An exposed β-strand poses a particular chemical problem: a binder must meet its backbone hydrogen-bonding groups while accommodating the polar and charged side chains around them, all in competition with water. Here the strand belongs to a UspA domain-containing protein, and the binder is a nanobody. Every structure and effect is computed by modelling the interface, not measured.

Target: MHYFAGTASVHTTAAICDYLDERATATDTVTVVAVTPPGDPTARRDAQEALNVAPVRLATVGEINTELREDDGEPAEVLLETAAAADVDELVIASVDGISNESAAVGSTAHAVLEAATLPVVVVPGPEL

Starting nanobody: ELQLVESGGGLVQAGGSLTVSCAASGRSFSTISVGWSRQAPGKERELVAGINSDGSTYYADSVKGRFTISRDNAKNTLYLQMNSLKPEDTAMYYCAASRYNFHNRWSLESFNYWGQGTQVTVSG

Numbering runs sequentially along each chain, not by an antibody scheme. Replacements are always in the binder, and each variant is built on and compared with the reference, the best design so far.

## Variant 1

F102→L and H103→Y alter the binder's CDR3 loop. F102 rests on target N65, while H103 lies against target P55 and I64 to T66, hydrogen-bonding to T66 and, backbone to backbone, to I64. The predicted verdict is strongly detrimental. No reliable pose emerges, and the two effects cannot be separated.

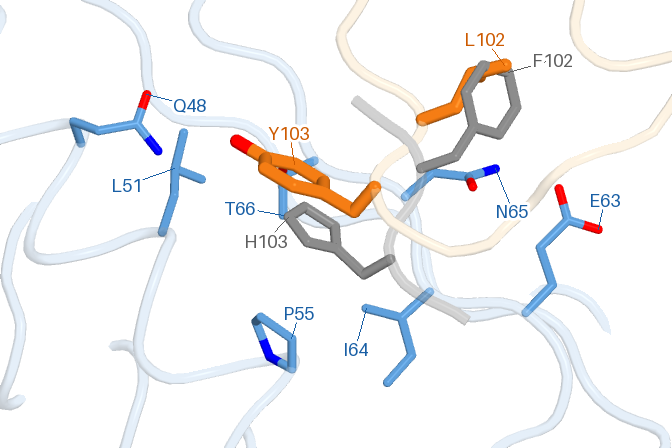
H103→Y and F102→L are overlaid on the reference pose, old side chains gray and new orange, with target residues including P55 and N65 blue. Only one of the repeated predictions is pictured each time, with dashes for its possible hydrogen bonds; the text goes by what most predictions agree on, which may be fewer bonds.

## Variant 2

N104→F replaces an amide that hydrogen-bonds to the backbone of target A59 and V61 and touches I64. Predicted affinity is severely compromised. The complex is left undefined, probably because a bulky phenyl ring cannot supply those hydrogen bonds.

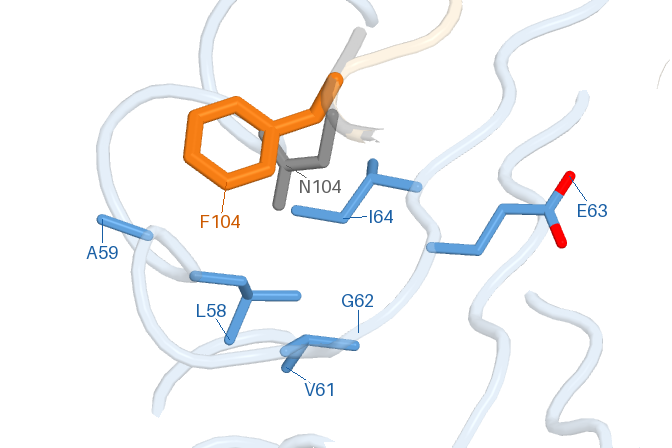
N104→F is shown with target A59, V61 and I64.

## Variant 3

S110→R replaces a hydroxyl hydrogen-bonded to target E63. Predicted binding goes up, and this becomes the reference. R110 forms a salt bridge with E63, so charge pairing plausibly explains the gain. Binder R105 and S107 lose their bonds to E63, while N104 trades its backbone partner A59 for target G62 and I64 and settles against E63.

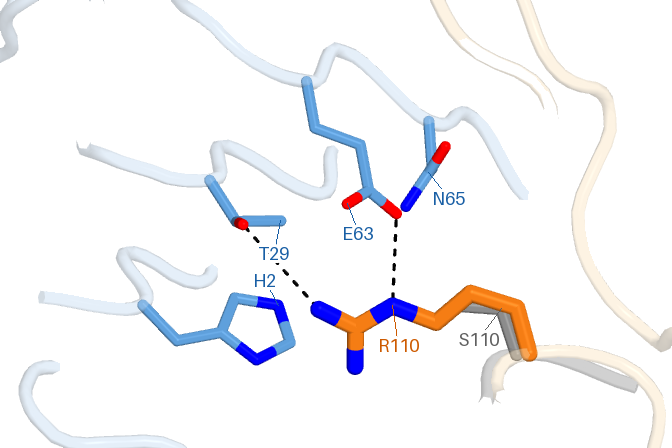
S110→R is shown with target T29, E63 and N65.

## Variant 4

H103→V, S107→A and R110→T change the histidine on the target strand, a serine grazing target E63, and the new salt bridge. The computed verdict is heavily unfavorable. With no dependable pose to inspect, lost polar contacts are only a likely cause.

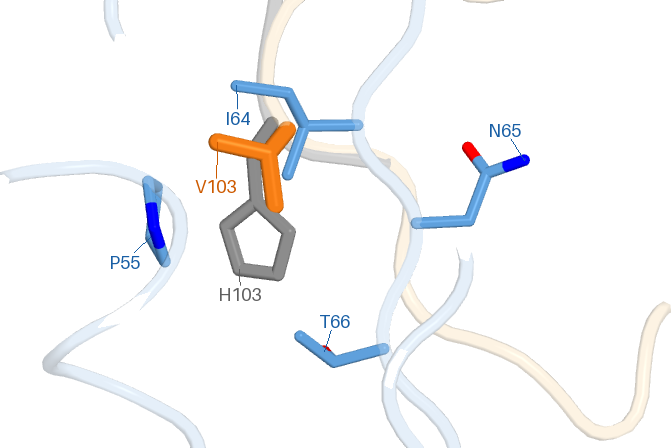
H103→V is overlaid on the reference pose near target P55 and T66.

## Variant 5

T31→Q changes a CDR1 residue that brushes target R44, L68 and E70. R99→H replaces an arginine lying against target E67, near the like charge of R69. Expected affinity is reduced. Q31 makes only glancing contacts and H99 has no steady partner, although R110 gains a hydrogen bond to target N65. Losing the E67 contact may be the cost.

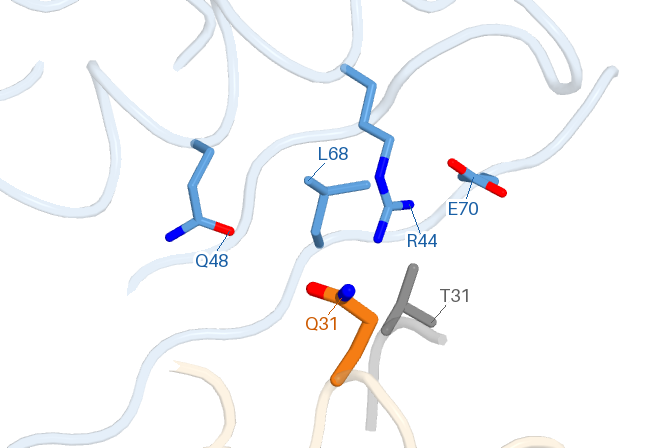
T31→Q is shown with target R44, Q48 and L68.

## Variant 6

R110→L exchanges the salt bridge to target E63 for a hydrocarbon. Modelled binding falls sharply, with no convincing pose. Both serine and arginine can bond to that carboxylate, which suggests that it needs a polar partner here.

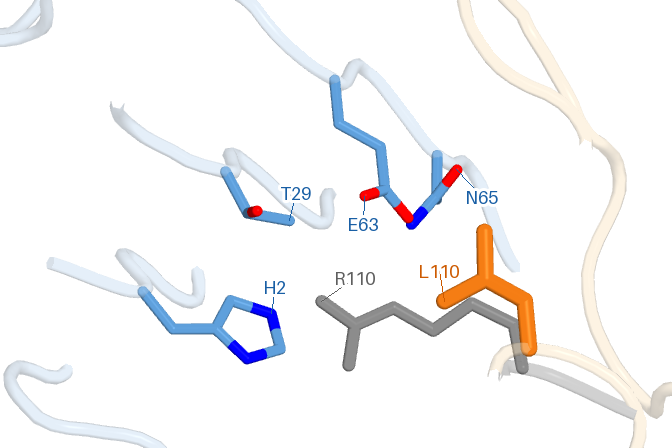
R110→L is overlaid on the reference pose near target E63.

## Variant 7

F102→E, H103→A and R110→S alter a light contact with target I64 and N65, the histidine beside P55, and the bridge to E63. The prediction is strongly detrimental, and no clear pose forms. Adding an acid while removing a base may suit this acidic strand poorly, though the lost histidine could matter as much.

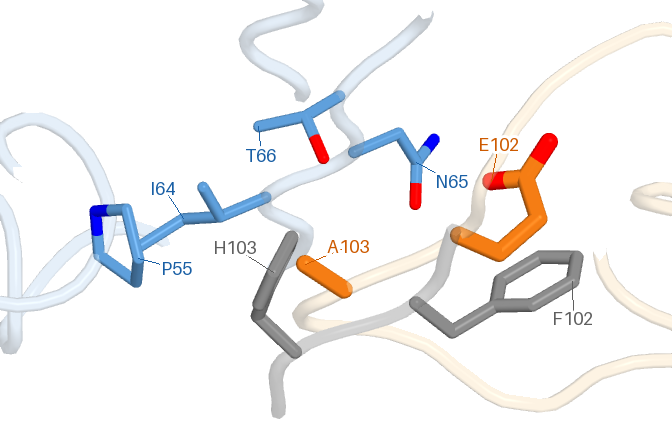
H103→A and F102→E are overlaid on the reference pose near target P55 and N65.

## Variant 8

S30→T, R99→Y and R110→F change a hydrogen-bond partner of target R44 and the arginines at target E67 and E63. Predicted affinity is badly compromised. The binder finds no settled position, perhaps because aromatic rings replace both cations facing the glutamates.

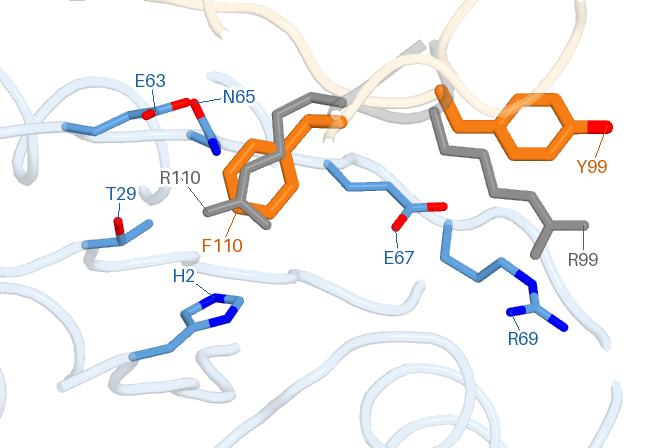
R110→F and R99→Y are shown with target E63, E67 and R69.

## Variant 9

S30→P, R99→K and Y100→F affect the bond to target R44, the contact with E67, and a ring spanning target T31, N65 and E67. Expected binding drops steeply. Two replacements are conservative, but without a trustworthy pose the contacts offer no explanation.

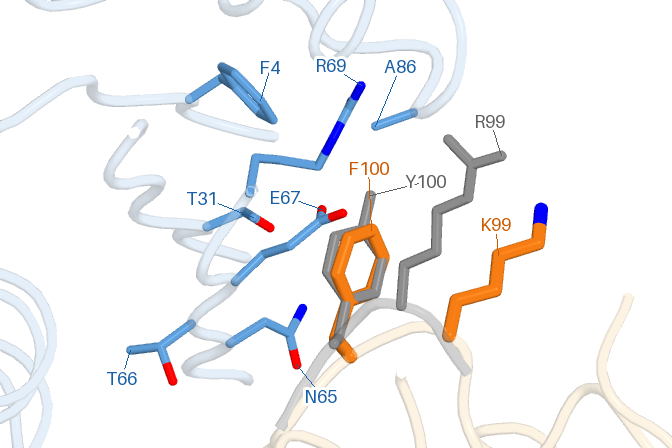
Y100→F and R99→K are shown with target T31, N65 and E67.

## Variant 10

R99→Y now appears alone, replacing the arginine against target E67. The modelled verdict is severely detrimental, with no reliable pose. This replacement suffices for a loss like that of variant 8, possibly because a large neutral ring fits poorly beside E67.

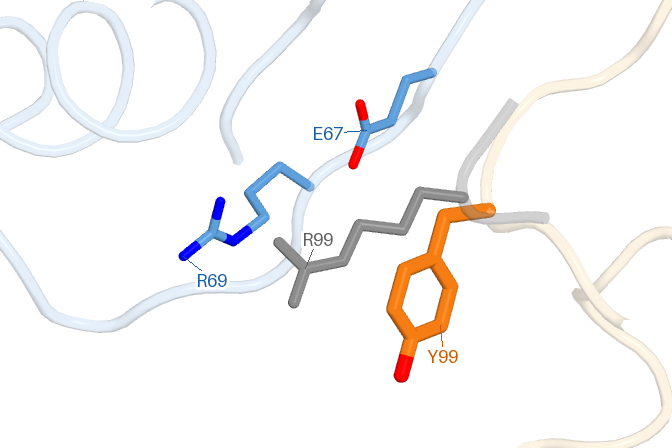
R99→Y is shown with target E67 and R69.

## Variant 11

T31→Q and R99→H return, near target R44 and E67 respectively, with Y100→L replacing the ring across target T31, N65 and E67. Predicted affinity is improved, and all three enter the reference. Q31 now rests on target R44, H99 on E67 and L100 on N65, while binder S107 regains its bond to E63.

Only Y100→L distinguishes this from variant 5, so leucine makes the difference in this background. Its smaller side chain may let the other two reach the target.

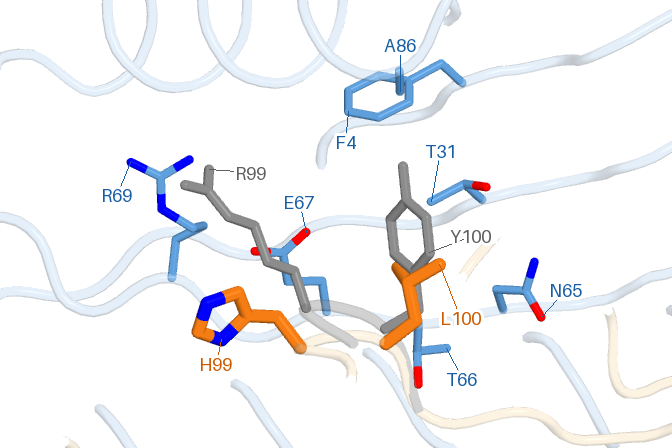
Y100→L and R99→H are shown with target T31, N65 and E67.

## Variant 12

L100→I and R105→H change the leucine on target N65 and an arginine that, in this reference, pairs with E63. Computed binding goes far down, and the pose is uncertain. Branching close to the backbone at 100 might crowd the loop, but neither replacement is isolated.

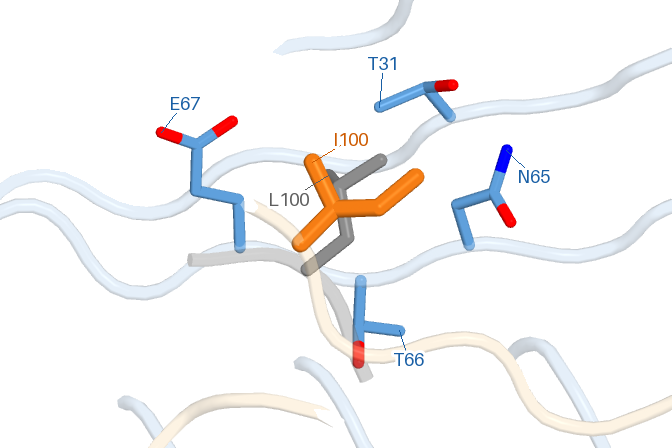
L100→I is shown with target T31, N65 and E67.

## Variant 13

L100→Y restores the ring at target N65, while S107→K and R110→Y replace two partners of E63. The predicted verdict is strongly negative. No firm pose results, consistent with the earlier preferences for leucine at 100 and arginine at 110.

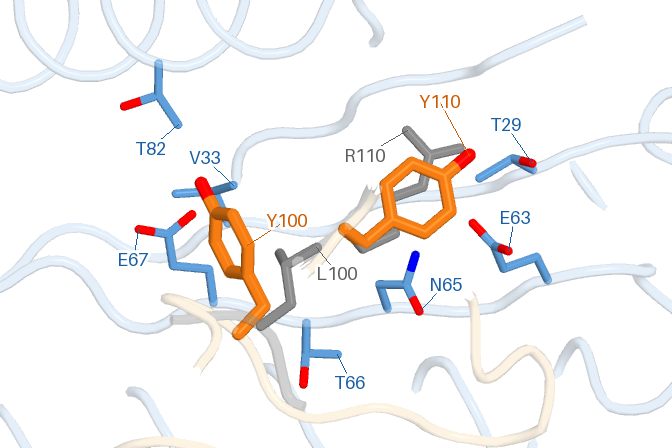
R110→Y and L100→Y are overlaid on the reference pose near target E63 and N65.

## Variant 14

N101→K, F102→I and R105→K change residues that pair with the target T66 backbone, lean on N65 and bridge to E63, respectively. Expected affinity is greatly compromised. No credible complex remains to reveal which replacement is responsible.

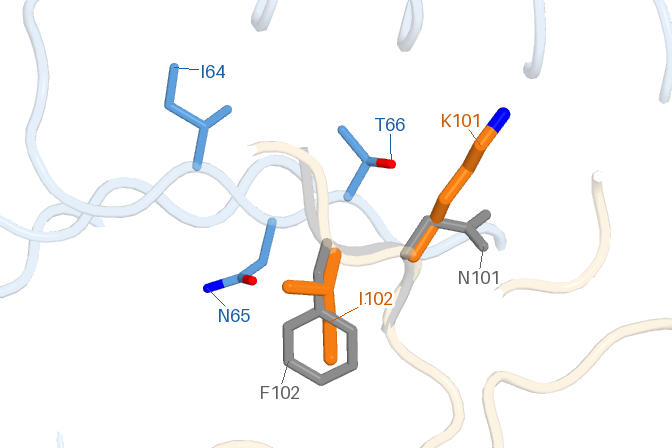
N101→K and F102→I are shown with target I64, N65 and T66.

## Variant 15

Q31→V, N104→P and R110→K alter the contact with target R44, the bonds to the V61, G62 and I64 backbone, and the E63 bridge. Predicted binding plunges, leaving no defined pose. Proline is a reasonable suspect, since it donates no hydrogen bonds and constrains the loop, but it is not tested alone.

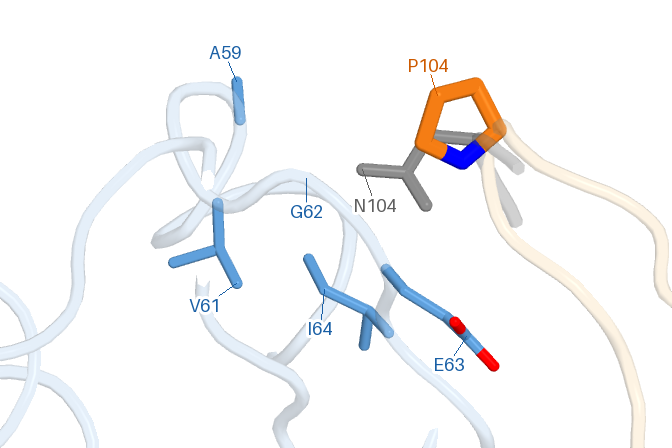
N104→P is shown with target V61, G62 and I64.

## Variant 16

L100→I, N101→D and S107→K change the partners of target N65, T66 and E63. The computed verdict is highly detrimental, and the pose is unresolved. Aspartate might be repelled by nearby target glutamates, although the other two replacements also occur in earlier losses.

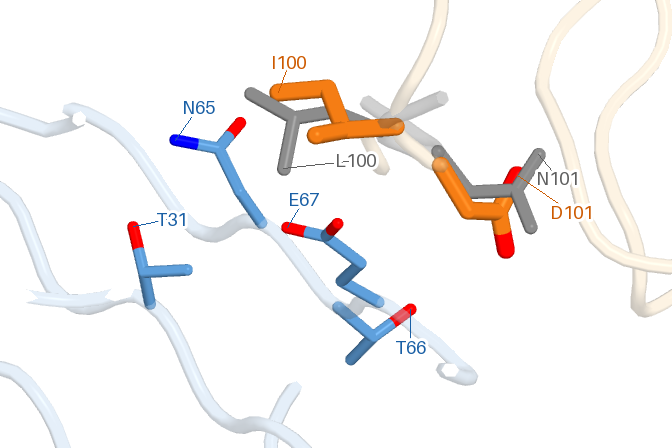
L100→I and N101→D are shown with target N65, T66 and E67.

## Variant 17

N101→T and R105→I replace the backbone partner of target T66 and an arginine bridging to E63. Modelled affinity is improved, and both are kept. T101 preserves the backbone bond, I105 only skims target G62, E63 and N65, and binder S107 loses its bond to E63. These contacts do not explain the gain, but they show that the salt bridge from 105 is dispensable here.

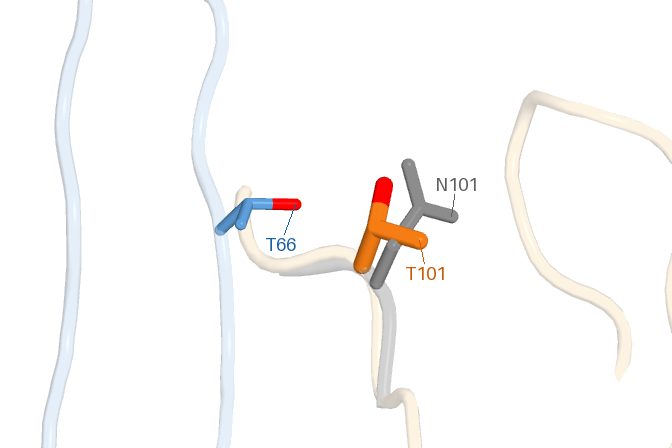
N101→T is shown with target T66.

## What the target favors

Variant 17 is the best overall, carrying T31→Q, R99→H, Y100→L, N101→T, R105→I and S110→R. Its predicted binding is far better than that of the starting design, with moderate confidence in the interface.

Final nanobody: ELQLVESGGGLVQAGGSLTVSCAASGRSFSQISVGWSRQAPGKERELVAGINSDGSTYYADSVKGRFTISRDNAKNTLYLQMNSLKPEDTAMYYCAASHLTFHNIWSLERFNYWGQGTQVTVSG

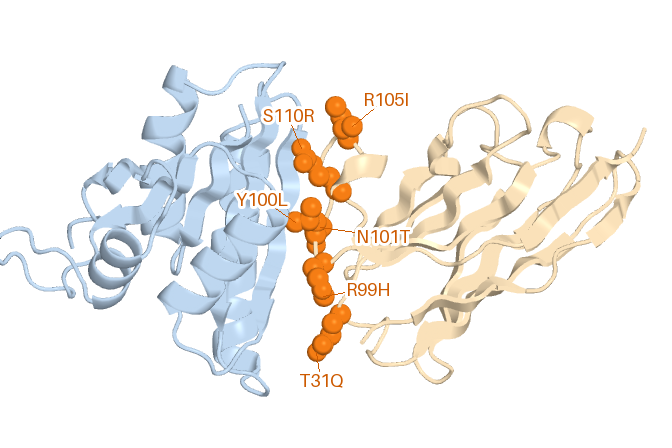
The final complex shows the target pale blue and the binder pale orange, with side chains that differ from the start as orange spheres.

The predictions favor a CDR3 that follows the target strand, with binder positions 101 and 103 making backbone hydrogen bonds to target T66 and I64. Asparagine or threonine serves at 101. They also favor asparagine at 104, bonding to the target backbone, and arginine at 110, which pairs with target E63 and in the final design hydrogen-bonds to T29.

Leucine at 100 suits target N65 when accompanied by glutamine at 31 and by histidine at 99, which lies against target E67. Binder F102 on N65 and H103 beside P55 are worth retaining, although neither is replaced alone. The clearest things to avoid are tyrosine at 99, phenylalanine at 104 and leucine at 110, each of which places a largely nonpolar side chain where the target offers charge or backbone hydrogen bonds.